Shaping an antibody Fv against a Colwelliaceae carrier domain-containing protein

The target is a carrier domain-containing protein from Colwelliaceae, possibly a single domain of it: MLIQQSIIQFIEEKTHCPLIDLTDNLLGTIKSFDFMMLMLELEQKFKLTLPFEQALTANLRQIDEFIFWVEQHHER

The starting antibody has a heavy chain (HC) and a light chain (LC), each numbered sequentially: VH: EVKLQESGPSLVKPSQTLSLTCSVTGDSITSDFWSWIRQFPGNRLEYMGFVLYGGSTYYNPSLKSRISITRDTSKNQYYLDLNSVTTEDTAVYYCANGALEYWGQGTTVTVSS VL: DIELTQSPATLSVTPGNSVSISCRASQSLDDGDIYADFFWYQQKSHESPRLLIKYASELHSGIPSRFSGSGSGTDFTLSINSVETEDLAVYFCQQFSVSSQTFGGGTKLEIK

Co-folded model of the target and the binder:
Amino acid sequence: MLIQQSIIQFIEEKTHCPLIDLTDNLLGTIKSFDFMMLMLELEQKFKLTLPFEQALTANLRQIDEFIFWVEQHHER
Amino acid sequence: EVKLQESGPSLVKPSQTLSLTCSVTGDSITSDFWSWIRQFPGNRLEYMGFVLYGGSTYYNPSLKSRISITRDTSKNQYYLDLNSVTTEDTAVYYCANGALEYWGQGTTVTVSS
Amino acid sequence: DIELTQSPATLSVTPGNSVSISCRASQSLDDGDIYADFFWYQQKSHESPRLLIKYASELHSGIPSRFSGSGSGTDFTLSINSVETEDLAVYFCQQFSVSSQTFGGGTKLEIK
Repeated sequence: MLIQQSIIQFIEEKTHCPLIDLTDNLLGTIKSFDFMMLMLELEQKFKLTLPFEQALTANLRQIDEFIFWVEQHHER
Repeated sequence: EVKLQESGPSLVKPSQTLSLTCSVTGDSITSDFWSWIRQFPGNRLEYMGFVLYGGSTYYNPSLKSRISITRDTSKNQYYLDLNSVTTEDTAVYYCANGALEYWGQGTTVTVSS
Repeated sequence: DIELTQSPATLSVTPGNSVSISCRASQSLDDGDIYADFFWYQQKSHESPRLLIKYASELHSGIPSRFSGSGSGTDFTLSINSVETEDLAVYFCQQFSVSSQTFGGGTKLEIK
């Protein structure tokens, strides 16, 4: 999946570590500002509008949960 | 060099909407997310919220029912609307990038009858 | 929400001496649900805030090396080694998480 690959790639670039377990805690893996830059990158690359406050209320903790949530917002 | 400049009215009456513009030069607003911060008399700073490229926003819960942050990528500008103001909204208003590295010079807004 | 308490409120120092400014968070910023980033800012009279320290301890580009930051969890410190007259300012701490962004009340540094 292009979205999944982009998210994994962003995280690996920020941590300098391979991402092995997609059940890892997202915000425990990258910094809060990096998460905001990830949101920005995804919106630009995939022409998405990612409703940030909905993401907060959905309580998305794990990387795989975030990936799935982003994929549900793909415009087509 | 990235530069931010706030513009808008310096005096607003209670119950009206405060509307401000941030003009960004030196970079495209699509390259970052963008913030509004205000500073009350007595120096207290309050983070108000931000807007992302796609138009998605986050608002400080204390302002959530009254605040709107929008952007216009064609003008390289983003905006603050704060509804139903009171004298408690008197402050210096700053725009800044997401990492708060680049700040505007600030604009003083007084809410008074 | 996360409150940041700075101390002292005012600090007077002779140039050449060193000072420390404390910032205490009402909750640990390293708690599993928070993961807040921590920052220090300088604000001179009639100017906008200026970023000094990122991520609690990383010196921002262009900031003199006499500034340093340390701390984690609930307790954070800004240190200014060998204070200069140009350091006259108010200093603010800040935490930033995806759900909360708050500033400390400020510490005024006066130069004797």

All structures and binding outcomes described here are computed predictions, not measurements.

Step 1. What does HC S31->N do, at a serine that only grazes target M37, L40 and Q44?

Result: Predicted binding is essentially unchanged, and the starting design stays. Asparagine brushes the same residues, apparently too lightly to matter.

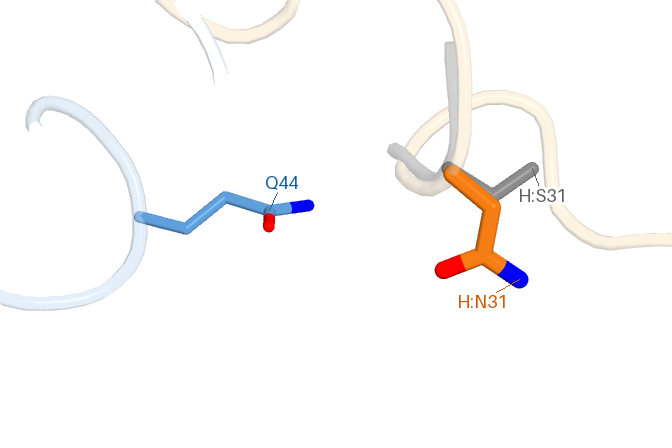
HC S31->N beside target Q44, with the old side chain gray, the new one orange and the target blue. The close-ups each come from a single predicted structure, whose polar contacts are dashed; only those that persist from model to model count as bonds in the text.

Step 2. HC Y58 rests against target F52 and L56, while LC Y35 lies on target L27 and G28. What follows from HC Y58->G with LC Y35->F?

Result: The modelled interface improves, and both replacements are kept. HC G58 hardly reaches target F52, but LC F35 settles against target G28, I30 and K31 and adds a backbone-to-backbone hydrogen bond with S32. Losing the hydroxyl may help the ring fit this loop, though neither replacement is tested alone.

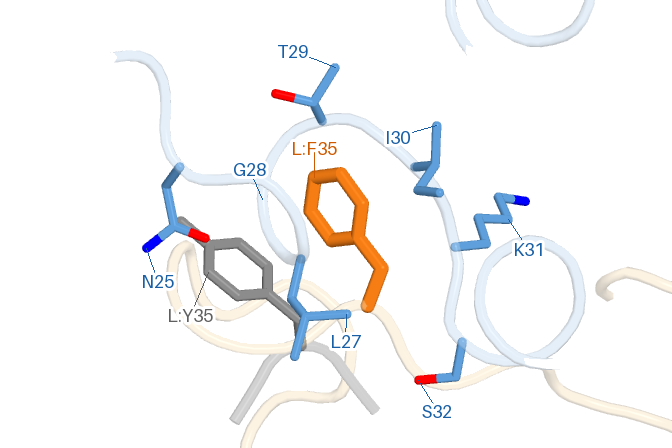
LC Y35->F with target N25 and the stretch from L27 to S32.

Step 3. LC D33 forms a salt bridge with target R61. How does LC D33->E fare?

Result: It is predicted to boost binding and joins the best design so far. Glutamate keeps the salt bridge and adds a hydrogen bond to target N25, probably because its extra methylene brings both partners within reach.

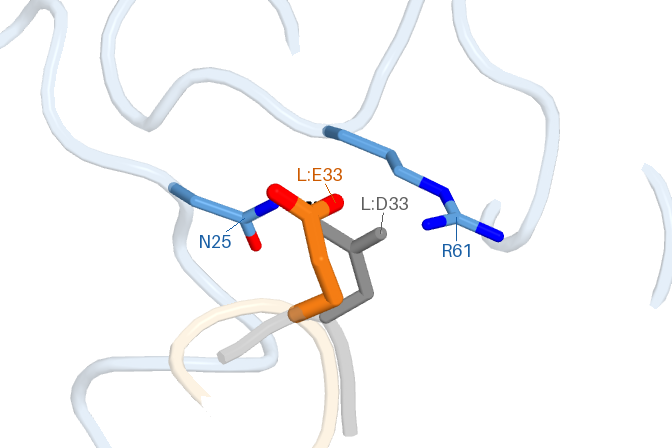
LC D33->E with target N25 and R61.

Step 4. HC D32 skims target L40, while LC D37 touches target K31 and hydrogen-bonds to the backbone of S32 and F33. What about HC D32->N with LC D37->P?

Result: Predicted binding falls sharply, and the pair is dropped. The variant has no reliable modelled placement, so its contacts are unknown. Proline cannot make the aspartate's hydrogen bonds and may distort the loop, but the HC replacement could also contribute.

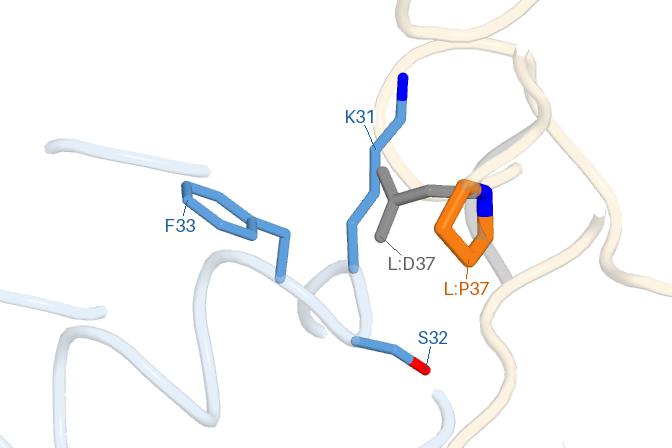
LC D37->P laid onto the earlier design's pose, with target K31, S32 and F33.

Step 5. The backbone of HC T30 hydrogen-bonds to target Q44, and HC Y53 lies along target L40, E43 and Q44. What comes of HC T30->N with HC Y53->F?

Result: The modelled interface holds level, and neither is kept. Those contacts persist, and HC F53 adds a backbone hydrogen bond to target E43. The ring seems to matter more here than the hydroxyl.

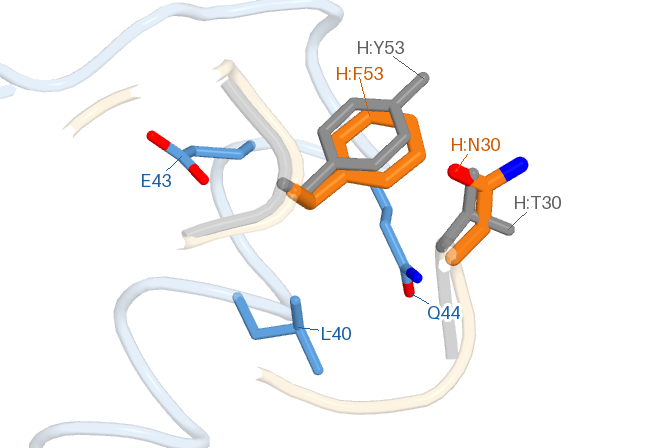
HC Y53->F and HC T30->N with target L40, E43 and Q44.

Step 6. HC F50 sits against target M36 and F52. What if HC F50->W accompanies HC T30->S, at the threonine bonded to target Q44?

Result: The modelled interface deteriorates, so both are discarded. Tryptophan keeps the same partners, but HC S30 lacks the bond to Q44. Despite some new LC contacts, HC L52 leaves target M39 and LC E33 leaves target N25. The larger ring may shift the antibody's seating, though its effect is not isolated.

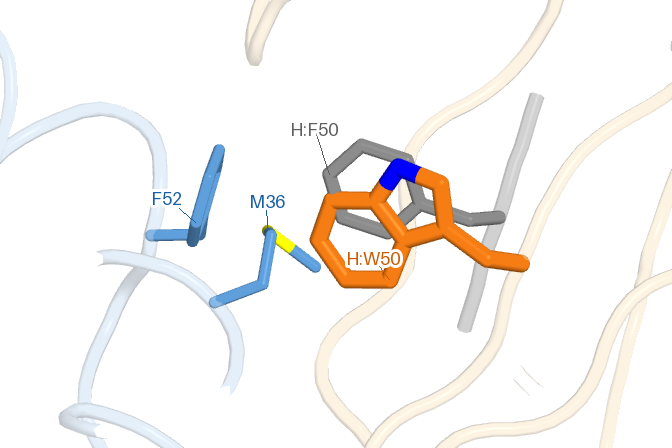
HC F50->W with target M36 and F52.

Step 7. HC F50 touches target M36 and F52, and LC F96 touches target S32 and M36. How do HC F50->L and LC F96->N fare together?

Result: They are predicted to diminish binding greatly and are not kept. HC L50 holds target M36 but loses F52, and LC N96 merely grazes target S32. Removing both rings probably strips away much of the hydrophobic cover around target M36.

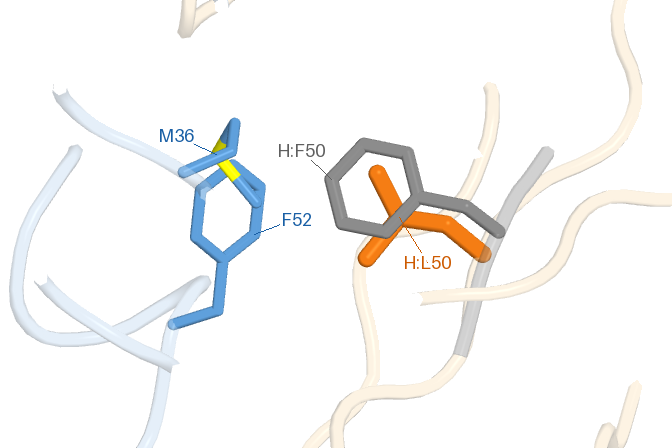
HC F50->L with target M36 and F52.

Step 8. HC G98 scarcely meets target F33, while LC F96 rests on target S32 and M36. What happens with HC G98->V and LC F96->L?

Result: Predicted binding declines, and the best design so far stands. Valine reaches target F33 and M36, and leucine retains the old partners, but HC F33 shifts from target F33 to F52, and HC L52 loses target M39. The added bulk may displace its neighbours, or leucine may fit less well than a ring.

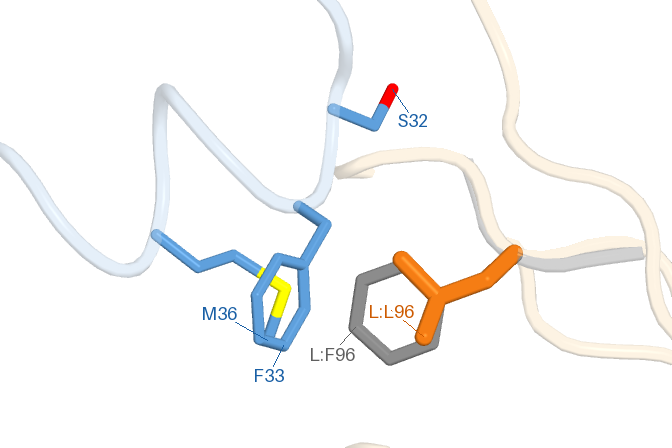
LC F96->L with target S32, F33 and M36.

Step 9. LC G32 lightly touches target N25 and G28, as LC A36 does target S32. What is the effect of LC G32->S with LC A36->G?

Result: The pair is predicted to diminish binding and is set aside. Serine grazes target N25 and R61, and the new glycine makes no lasting contact. Between them, LC E33 loses its bond to target N25, and LC F35 trades its backbone bond with target L27 and its I30 contact for packing against L27. The loop may depend on the backbone freedom of LC G32.

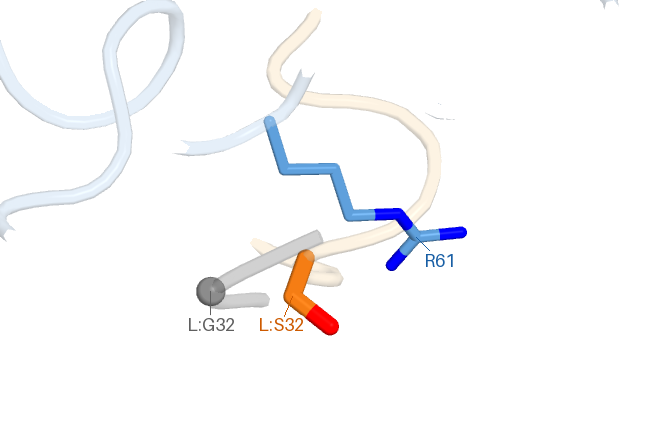
LC G32->S near target R61, with the old binder laid onto the new pose.

Step 10. HC F50 contacts target M36 and F52, and HC L52 contacts target M36, M39 and E43. What do HC F50->M and HC L52->I bring?

Result: The modelled interface deteriorates severely, and neither is retained. Methionine keeps only target M36, while isoleucine meets target M36, L40 and F52 and leaves M39 and E43. Both replacements are hydrophobic, which suggests that this patch also selects for shape.

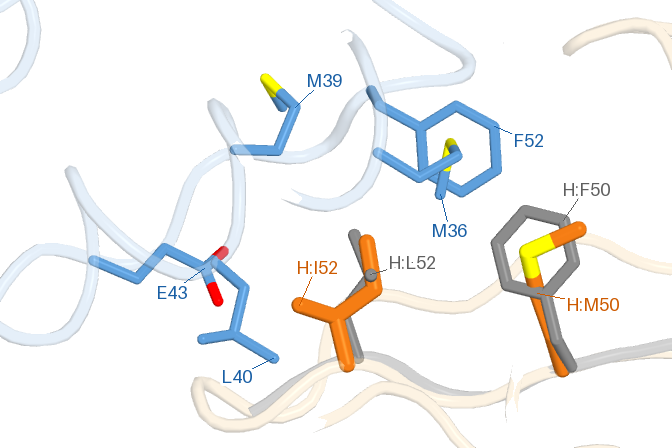
HC L52->I and HC F50->M with target M36, M39, L40, E43 and F52.

Step 11. HC S31 now brushes target L40 and Q44. How does HC S31->N behave in the best design so far?

Result: Predicted binding again stays about the same, and serine remains. Asparagine makes only glancing contact with target M37, L40 and Q44.

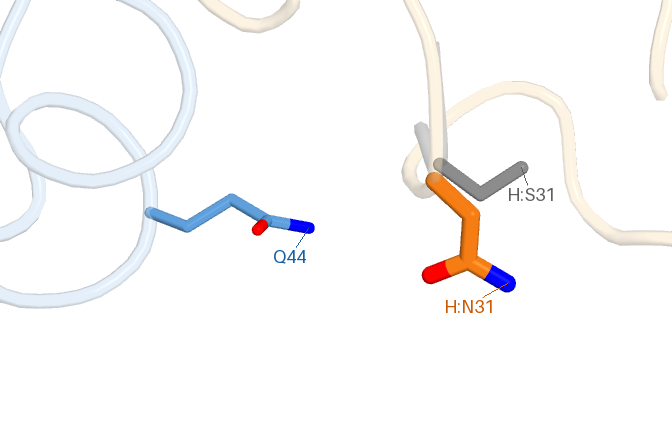
HC S31->N with target Q44.

Step 12. HC L52 lies against target M36, M39 and E43, while LC F35 touches target G28, I30 and K31 and shares backbone bonds with L27 and S32. What about HC L52->K with LC F35->Y?

Result: A large loss of binding is predicted, and both are rejected. Lysine forms a salt bridge with target E43 and bonds to the backbone of target L50, but HC Y53 and G54 lose E43 and HC S56 loses L50. It appears to take its neighbours' partners while giving up hydrophobic packing. Tyrosine returns to its starting contacts, which may add to the cost.

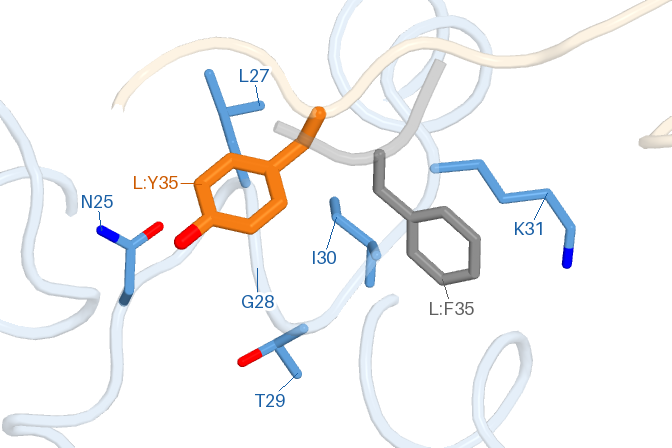
LC F35->Y with target N25 and the stretch from L27 to K31.

Step 13. HC S56 hydrogen-bonds to the backbone of target L50. What does HC S56->R do?

Result: This single replacement is predicted to diminish binding steeply, so serine stays. Arginine lies across target T49, L50 and P51 without that bond. The links from HC L52, G54 and K64 to target M39, E43 and E53, respectively, also disappear. A long side chain probably keeps this loop from sitting close.

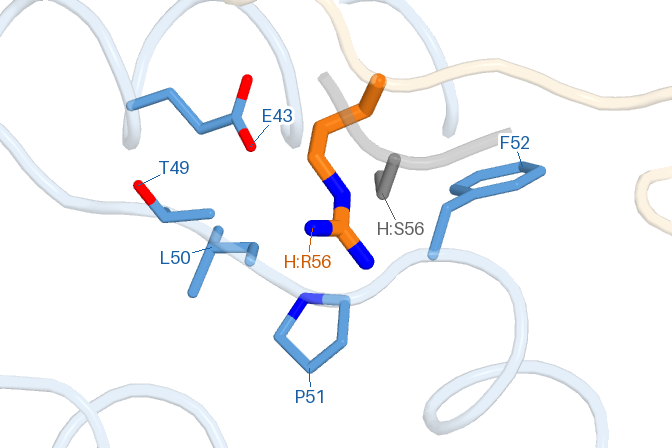
HC S56->R with target E43, T49, L50, P51 and F52.

Step 14. LC S97 grazes target S32, and LC V98 nestles among target L27, S32, F35 and L56. How do LC S97->Y and LC V98->N turn out?

Result: The modelled interface deteriorates greatly, and the pair is dropped. Tyrosine reaches target L27, but asparagine keeps only target L56. A polar amide likely suits this mostly hydrophobic hollow poorly, although the bulky tyrosine may share responsibility.

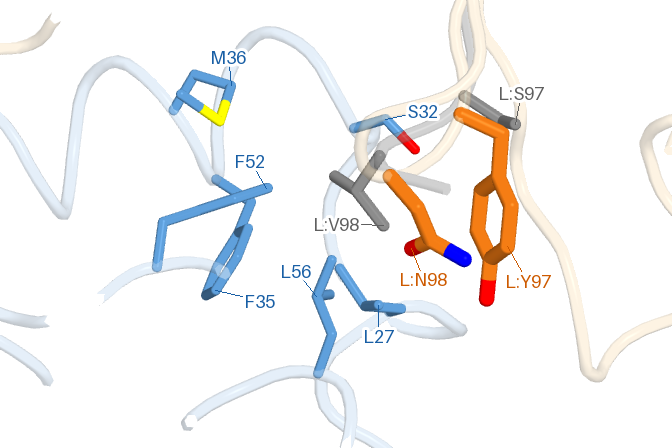
LC V98->N and LC S97->Y with target L27, S32, F35, M36, F52 and L56.

Step 15. HC F33 presses against target F33, M36 and M37, whereas LC A56 has no consistent partner on the target. What follows from HC F33->L with LC A56->I?

Result: Predicted binding weakens, and neither is carried forward. Leucine keeps target F33 and M36 but misses M37, and isoleucine still makes no stable contact. The lost ring is the likelier cause, though an indirect effect of isoleucine is possible.

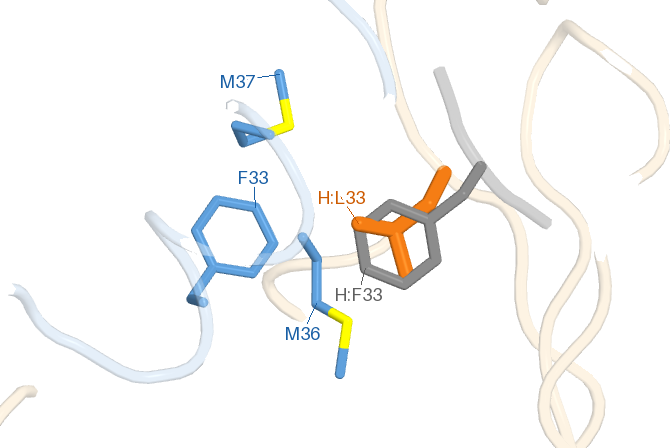
HC F33->L with target F33, M36 and M37.

Step 16. HC S31 skims target L40 and Q44, and LC A36 skims target S32. What happens when HC S31->N is paired with LC A36->G?

Result: The modelled interface improves, and both are kept. Their own contacts remain faint, but LC E33 gains a backbone-to-backbone bond with target G28, and LC Y55 meets target K31. Since HC S31->N alone changes little, glycine plausibly helps by letting the LC loop settle, at least in this pairing. That points to LC G32->S as the likelier problem in step 9.

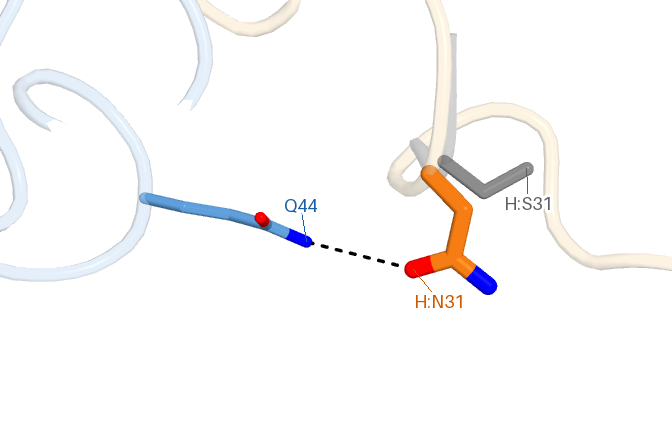
HC S31->N next to target Q44.

The best design overall carries HC S31->N and Y58->G with LC D33->E, Y35->F and A36->G. It is predicted to bind far better than the start, with moderate confidence in its modelled interface.

Its sequence is: VH: EVKLQESGPSLVKPSQTLSLTCSVTGDSITNDFWSWIRQFPGNRLEYMGFVLYGGSTGYNPSLKSRISITRDTSKNQYYLDLNSVTTEDTAVYYCANGALEYWGQGTTVTVSS VL: DIELTQSPATLSVTPGNSVSISCRASQSLDDGEIFGDFFWYQQKSHESPRLLIKYASELHSGIPSRFSGSGSGTDFTLSINSVETEDLAVYFCQQFSVSSQTFGGGTKLEIK

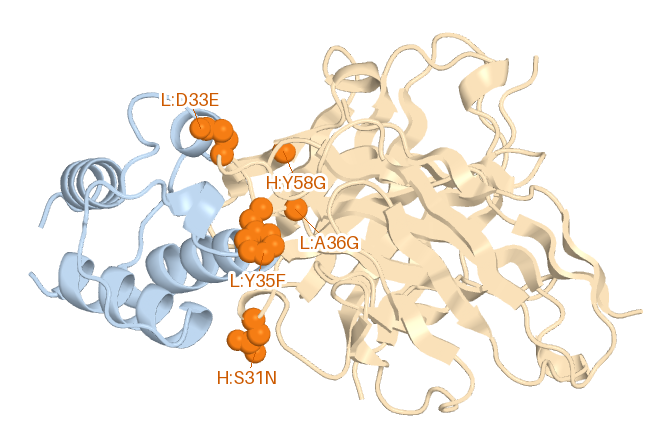
The final complex, with the target pale blue, the binder pale orange and side chains that differ from the start as orange spheres.

What does this target want from a binder? The predictions favor a closely fitted hydrophobic core around target F33, M36 and F52, with phenylalanine at HC 33, HC 50 and LC 96 and leucine at HC 52. Valine at LC 98 covers target L27, F35 and L56. These preferences come from paired replacements, so each position's share is uncertain.

Around that core, they favor a small hydrogen-bonding serine at HC 56, an aromatic ring at HC 53, and aspartate at LC 37 facing the target backbone, while HC G54 and K64 engage target E43 and E53. Along the target stretch from N25 to S32, the favored LC loop has E33 reaching target N25 and R61, phenylalanine at 35, and glycines at 32 and 36.

The predictions argue against resizing the core rings, putting charged or polar side chains at HC 52 or LC 98, adding a long side chain at HC 56, and probably proline at LC 37. A new contact, even a salt bridge, seems worth little if it costs the neighbouring residues theirs.